Interviewer: The target is a DUF2513 domain-containing protein from Pseudomonas: MAQAEASGLTLDDLADPCEKFGVTPQALLNALSISLAECYLQGTLTYAFCDGVLNGLIDAIVDVGMSRDLPQPAFSLYQAFDQGEWRRSDDPPETDPGEKYVKPLVLQIMRKLRD

The starting design is a 76-residue minibinder: SEKAKELFQEMEELYNKHKDEQKRKGVFFIFAVLTFILIAGDEEAYEEFKKKAVSLYESGGDFEDIKKLYKEFLNN

In silico complex, binder last:
């Protein structure tokens, strides 16, 4: 139980690799999130995997934002995938929250990047 | 891009194979680290870490073991 709460990557976990490879934490978080979202939209990755990865990165995303601008689109993509974590009481039981709520948001975010 | 697609598919396979929450968090950690290595352009480190990480998971390793491997591998 306690280990589920001590859950993801921290900025400290990322700082050492970033220094070693010469990449800022924001750049890494954004690139990973973008690549993940692209594969999700192509249908090559499941919602559960993508949401899990972003849940594992959110602590690092917030940590970067405490001293700089919040990494975007990483934060927006986290918020989009978070919307698929529960069923709405008004939806039929066969409704997939990922398809109904997550995919349109992710598509909107990714299209904005092209603009 | 082709390397990234291969990575994503392999990590999803590990995710599906290991349903335990701690092992699944480890899969996401492996995925994040390998993506960072790919962005940095170190293909040899990518292949070596990937091989070690997958082997560790096949031997029954968990999230804490992967974090230790990552720190030893990348901070060495």
């Amino acid at each position: 139980m306690a280990q589920a709460e001590a859950s993801g990557l921290t900025l400290d976990d990322l700082a050492d690799p970033c220094e070693k490879f010469g990449v800022t934490p924001q750049a890494l978080l954004n690139a990973l999130s973008i690549s993940l979202a692209e594969c999700y939209l192509q249908g090559t990755l499941t919602y559960a995997f993508c949401d899990g990865v972003l849940n594992g990165l959110i602590d690092a995303i917030v940590d970067v934002g405490m001293s700089r601008d919040l990494p975007q689109p990483a934060f927006s993509l986290y918020q989009a995938f978070d919307q698929g974590e529960w069923r709405r009481s008004d939806d039929p039981p066969e409704t997939d929250p990922g398809e109904k709520y997550v995919k349109p948001l992710v598509l909107q975010i990714m299209r904005k990047l092209r603009d | 891009s082709e390397k990234a697609k291969e990575l994503f598919q392999e990590m999803e396979e590990l995710y599906n194979k290991h349903k335990d929450e701690q092992k699944r968090k480890g899969v996401f950690f492996i995925f994040a680290v390998l993506t960072f290595i790919l962005i940095a352009g170190d293909e040899e480190a990518y292949e070596e870490f990937k091989k070690k990480a997958v082997s560790l998971y096949e031997s029954g390793g968990d999230f804490e073991d992967i974090k230790k491997l990552y720190k030893e591998f990348l901070n060495n």

How does it sit?

Designer: The binder's first helix lays F8, E12 and Y15 against a target surface that includes C39, L45 and F49. Its second helix runs across hydrophobic target residues such as L9, F21, L32 and V53, and its fourth reaches target P17, K20 and F21. All structures and binding effects here come from computation, not measurement.

Interviewer: I'm curious whether F28I leaves the target bound more firmly than the starting design does.

Designer: Yes, more firmly, by prediction. On the second helix, phenylalanine lies against target G52 and V53. Isoleucine keeps V53 and reaches target L9 and L57, while binder Y15 picks up G52. A branched aliphatic chain may fit better among these leucines. This becomes the parent sequence, the best so far and the base for further swaps.

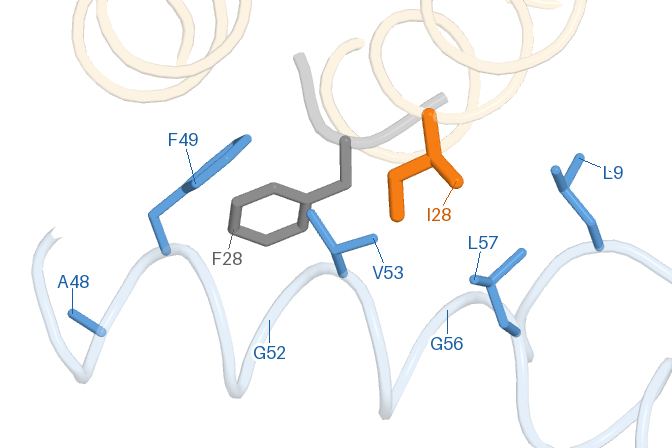
F28I near target L9, G52, V53 and L57, with the old side chain gray, the new one orange and target residues blue. These views use one predicted model apiece and draw its polar contacts as dashes; only those that persist from model to model count as bonds in the text.

Interviewer: How does Y15L alter the way the binder recognises the target?

Designer: Predicted recognition worsens sharply. The first-helix tyrosine spans target F49 and G52, whereas leucine reaches only F49. Glycine leaves an open patch that a flat ring probably covers better. Y15 stays.

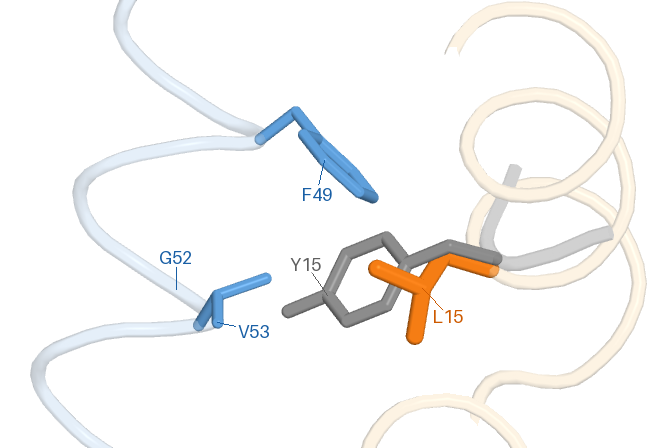
Y15L beside target F49, G52 and V53.

Interviewer: What's the binding verdict on K5S?

Designer: Indifferent: no real predicted change. Lysine on the first helix rests against target T44, and serine makes no lasting contact, so that touch seems dispensable. The parent sequence keeps K5.

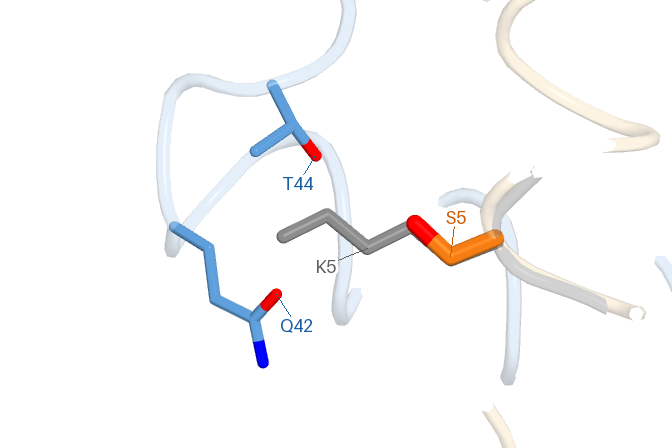
K5S near target Q42 and T44.

Interviewer: Does E12Y raise, lower or preserve binding?

Designer: It lowers predicted binding greatly. This first-helix glutamate hydrogen-bonds to both the backbone and side chain of target T46. Tyrosine still lies against target L45 and F49 but makes neither bond, which likely explains much of the loss. Binder I28 also loses target V53, and binder F31 loses target F49. E12 stays.

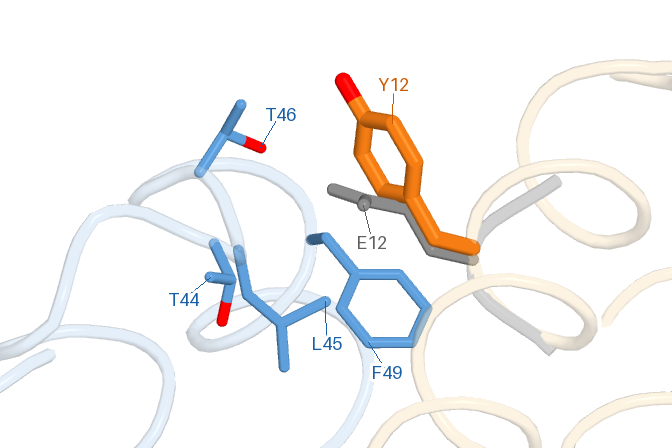
E12Y beside target L45, T46 and F49.

Interviewer: After F29S, how well does this design bind?

Designer: Far less well, the prediction says. The second-helix phenylalanine covers target L9 and P17, while serine only grazes L9. Other contacts come and go, with binder K25 losing target G8 and L9. A small polar group probably leaves this hydrophobic patch poorly covered, so F29 stays.

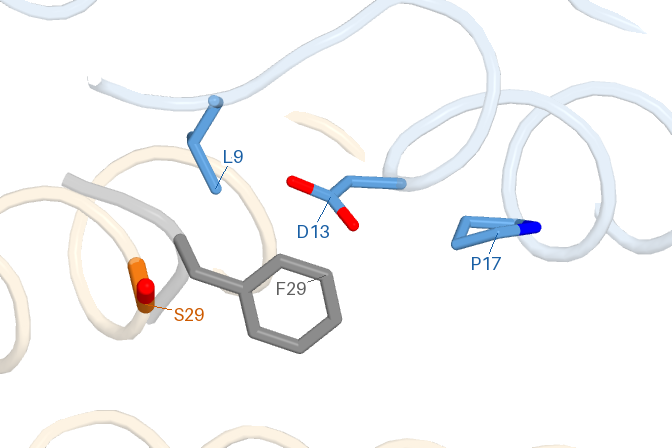
F29S near target L9, D13 and P17.

Interviewer: Does F36A leave the target bound more firmly than the parent sequence does?

Designer: Yes, much more firmly in the model. From the second helix, phenylalanine contacts target P17, C18, F21, V23 and L28, and alanine keeps only L28. However, binder V33, I39 and A40 now meet target P17, V23 and F21 respectively, although binder Y15 loses target G52. The ring may have been propping the helix away from the target. F36A joins the parent sequence.

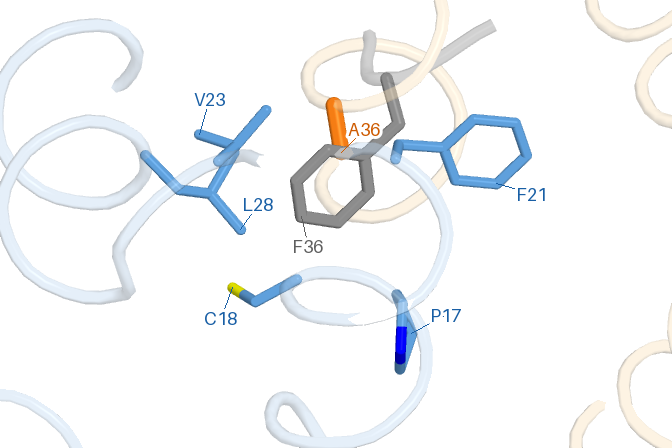
F36A among target P17, C18, F21, V23 and L28.

Interviewer: How does I37Y alter recognition?

Designer: Modelled recognition becomes far worse. Both side chains meet target F21 from the second helix. With tyrosine, binder A36 shifts from target L28 to F21, and binder K25 loses a hydrogen bond to the backbone of target G8, though binder K5 gains one to target Q42. The larger ring may disturb the helix's seating, but the contacts don't settle it. I37 stays.

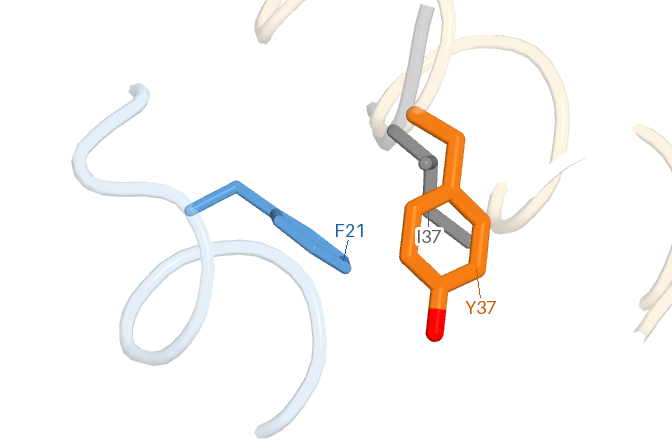
I37Y beside target F21.

Interviewer: What's the verdict on F29Y?

Designer: Indifferent, with expected binding about the same. Tyrosine keeps target L9 and trades target P17 for D13. Set beside the serine design, this suggests that the ring is what matters and a hydroxyl is tolerated. The parent sequence retains F29.

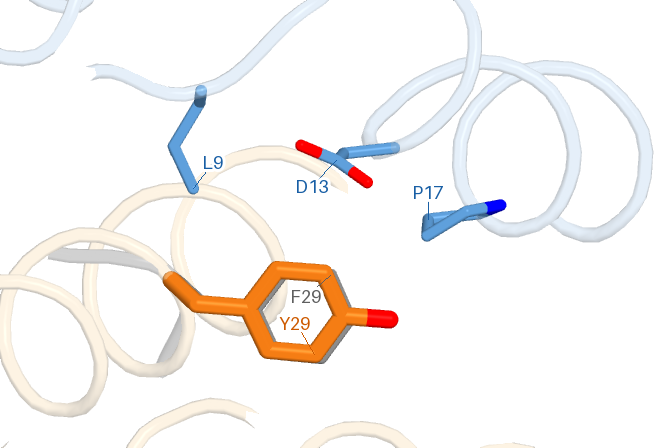
F29Y near target L9, D13 and P17.

Interviewer: Tell me whether Q9E raises, lowers or preserves binding.

Designer: It preserves it, as modelled. Either side chain on the first helix only brushes target T44 and L45, so the added charge seems to have little to act on. The swap isn't kept.

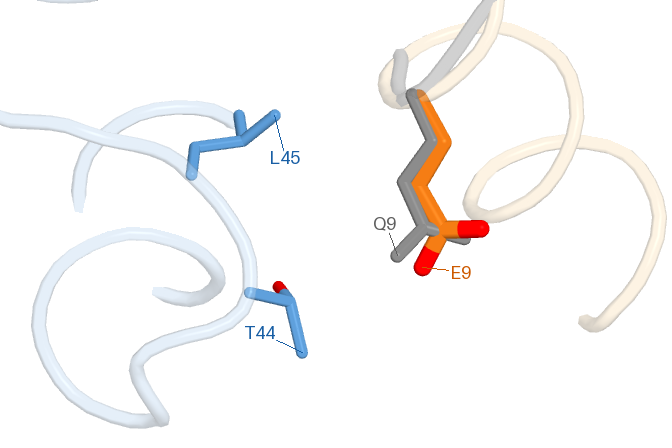
Q9E near target T44 and L45.

Interviewer: After A45F, how well does the binder hold on?

Designer: About as well as before, by prediction. This third-helix alanine touches target F21, and phenylalanine adds target K20. Contacts also appear elsewhere, including binder Q22 with target E5 and A6, without evident benefit. A45 stays.

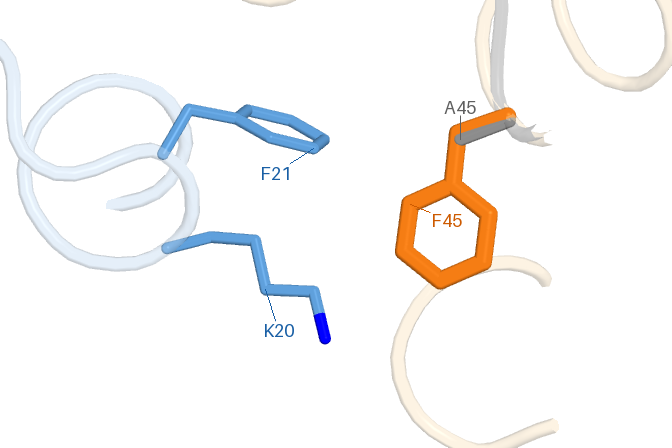
A45F beside target K20 and F21.

Interviewer: I'm curious whether F8A gives a firmer hold than the parent sequence has.

Designer: Yes, the computed hold is firmer. The first-helix phenylalanine presses against target S35, L36, C39 and L45, whereas alanine only skims that area. Binder K5 now meets target E38 and C39, and binder Q9 settles against target T44. Removing bulk plausibly lets these neighbours approach. F8A is carried forward.

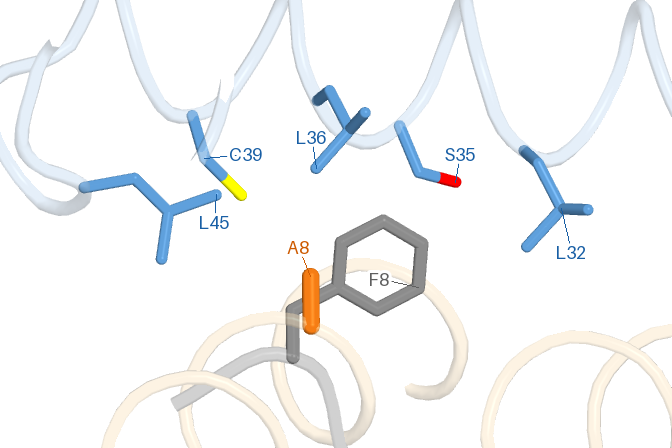
F8A near target S35, L36, C39 and L45.

Interviewer: How does A32T change recognition?

Designer: Predicted recognition is essentially unchanged. Alanine on the second helix lightly touches target L14, L28 and L32, and threonine sits more fully against L14. There appears to be room for it but no reward, so A32 stays.

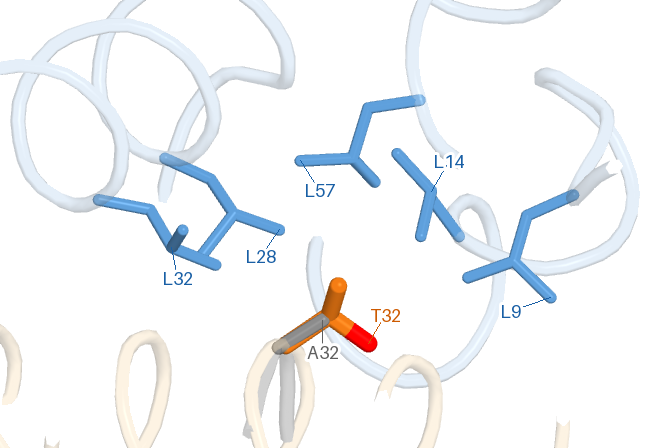
A32T among target L14, L28 and L32.

Interviewer: What's the binding verdict on S59K?

Designer: Indifferent, according to the model. Neither serine nor lysine makes sustained contact with the target from this third-helix position. The swap is left out.

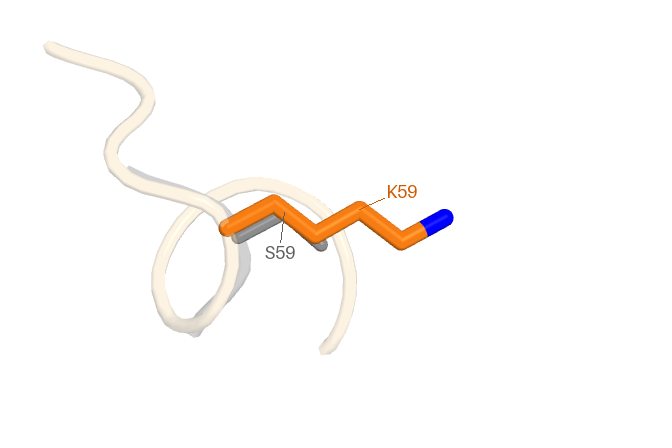
S59K, with no target residue close enough to be drawn.

Interviewer: Does A32S raise, lower or preserve binding?

Designer: It's expected to preserve it. Like alanine, serine grazes target L14, L28 and L32, and it adds glancing contact with target L9 and L57. Its small size may be why the hydroxyl is tolerated among leucines. The parent sequence keeps alanine.

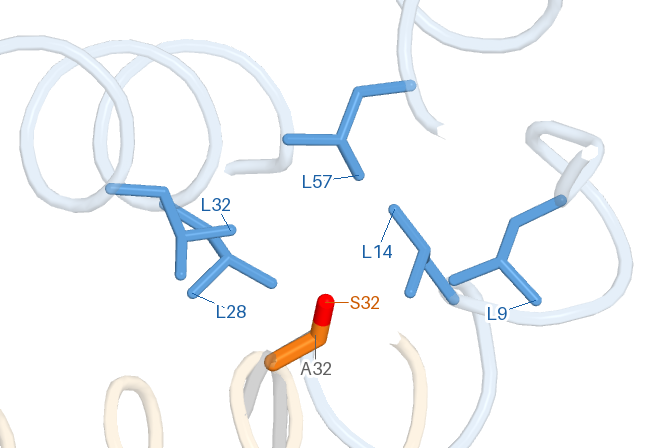
A32S among target L9, L14, L28, L32 and L57.

Interviewer: After Q9M, how well does this design bind?

Designer: Probably about as well as before, going by the model. Methionine rests on target T44 as glutamine now does, while binder K5 loses target E38. A more hydrophobic chain seems to offer nothing here, and Q9 stays.

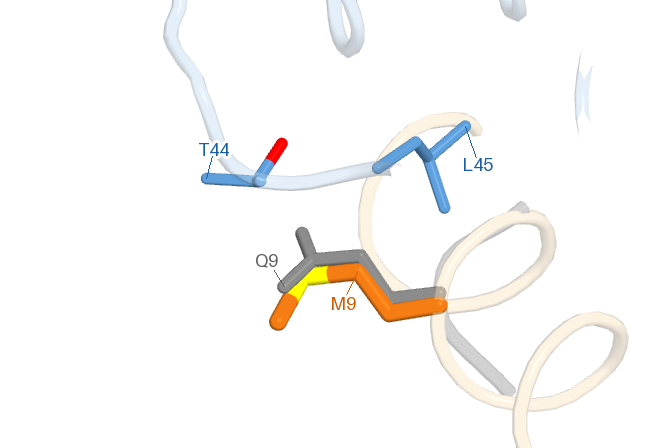
Q9M near target T44 and L45.

Interviewer: Is the target bound more firmly with K5E?

Designer: No, about as firmly, by prediction. Lysine lies along target E38, C39 and Q42. Glutamate keeps C39 and hydrogen-bonds to Q42 but leaves the like-charged E38, perhaps an even trade. K5 stays.

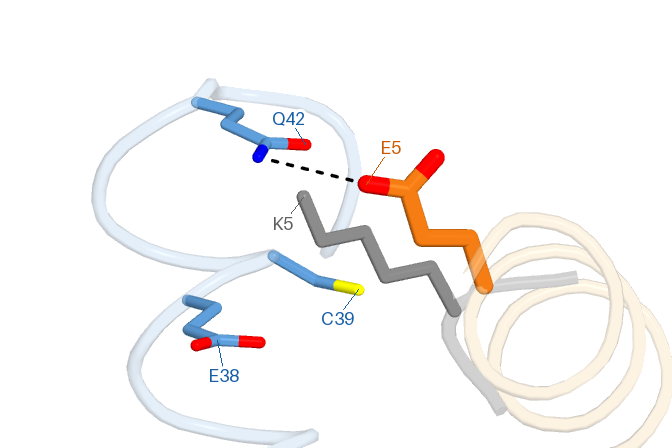
K5E beside target E38, C39 and Q42.

Interviewer: How does A36T alter recognition?

Designer: Computed recognition hardly changes. In the parent sequence alanine now touches target F21, and threonine adds target P17 and V23, with further contacts elsewhere, such as binder I39 with target A31. Threonine is presumably small enough to avoid the crowding suspected with phenylalanine. A36 stays.

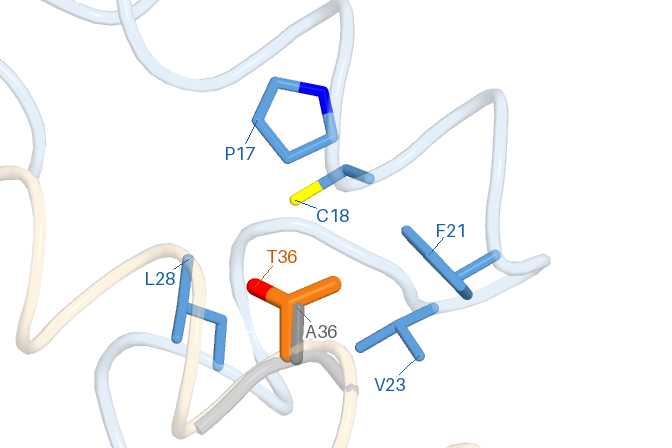
A36T among target P17, F21 and V23.

Interviewer: Which design comes out best overall?

Designer: The one carrying F28I, F36A and F8A, which is predicted to bind far better than the start: SEKAKELAQEMEELYNKHKDEQKRKGVIFIFAVLTAILIAGDEEAYEEFKKKAVSLYESGGDFEDIKKLYKEFLNN

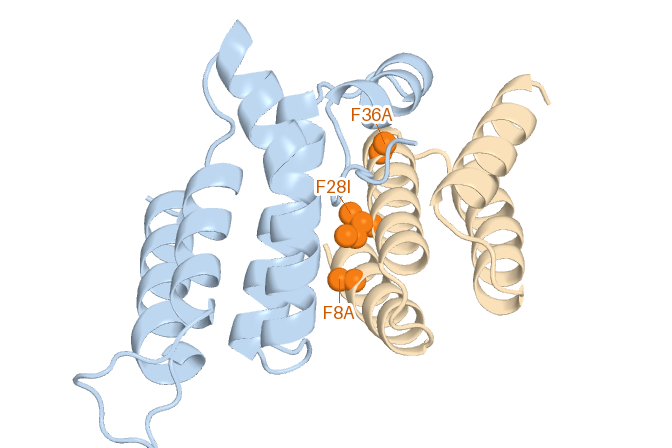
The final complex, with the target pale blue, the binder pale orange and the F8A, F28I and F36A side chains as orange spheres.

Interviewer: What does this target want from a binder?

Designer: The predictions favor a closely seated, mostly hydrophobic second helix. That means a branched aliphatic chain at binder position 28 against target L9, V53 and L57, an aromatic ring at binder 29 over target L9, and isoleucine rather than tyrosine at binder 37 beside target F21. Binder F31 and T35 also line the interface, though no swap tests them. On the first helix, the predictions favor E12 hydrogen-bonding to target T46 and the Y15 ring against target F49.

They also favor small side chains at two binder positions: alanine at 8, and alanine or threonine at 36. Binder positions 5, 9, 32, 45 and 59 tolerate the swaps tried. The modelled results argue against phenylalanine at 8 or 36, giving up the rings at 15 or 29, and sacrificing the hydrogen bonds at 12. Extra contacts alone do not ensure stronger predicted binding.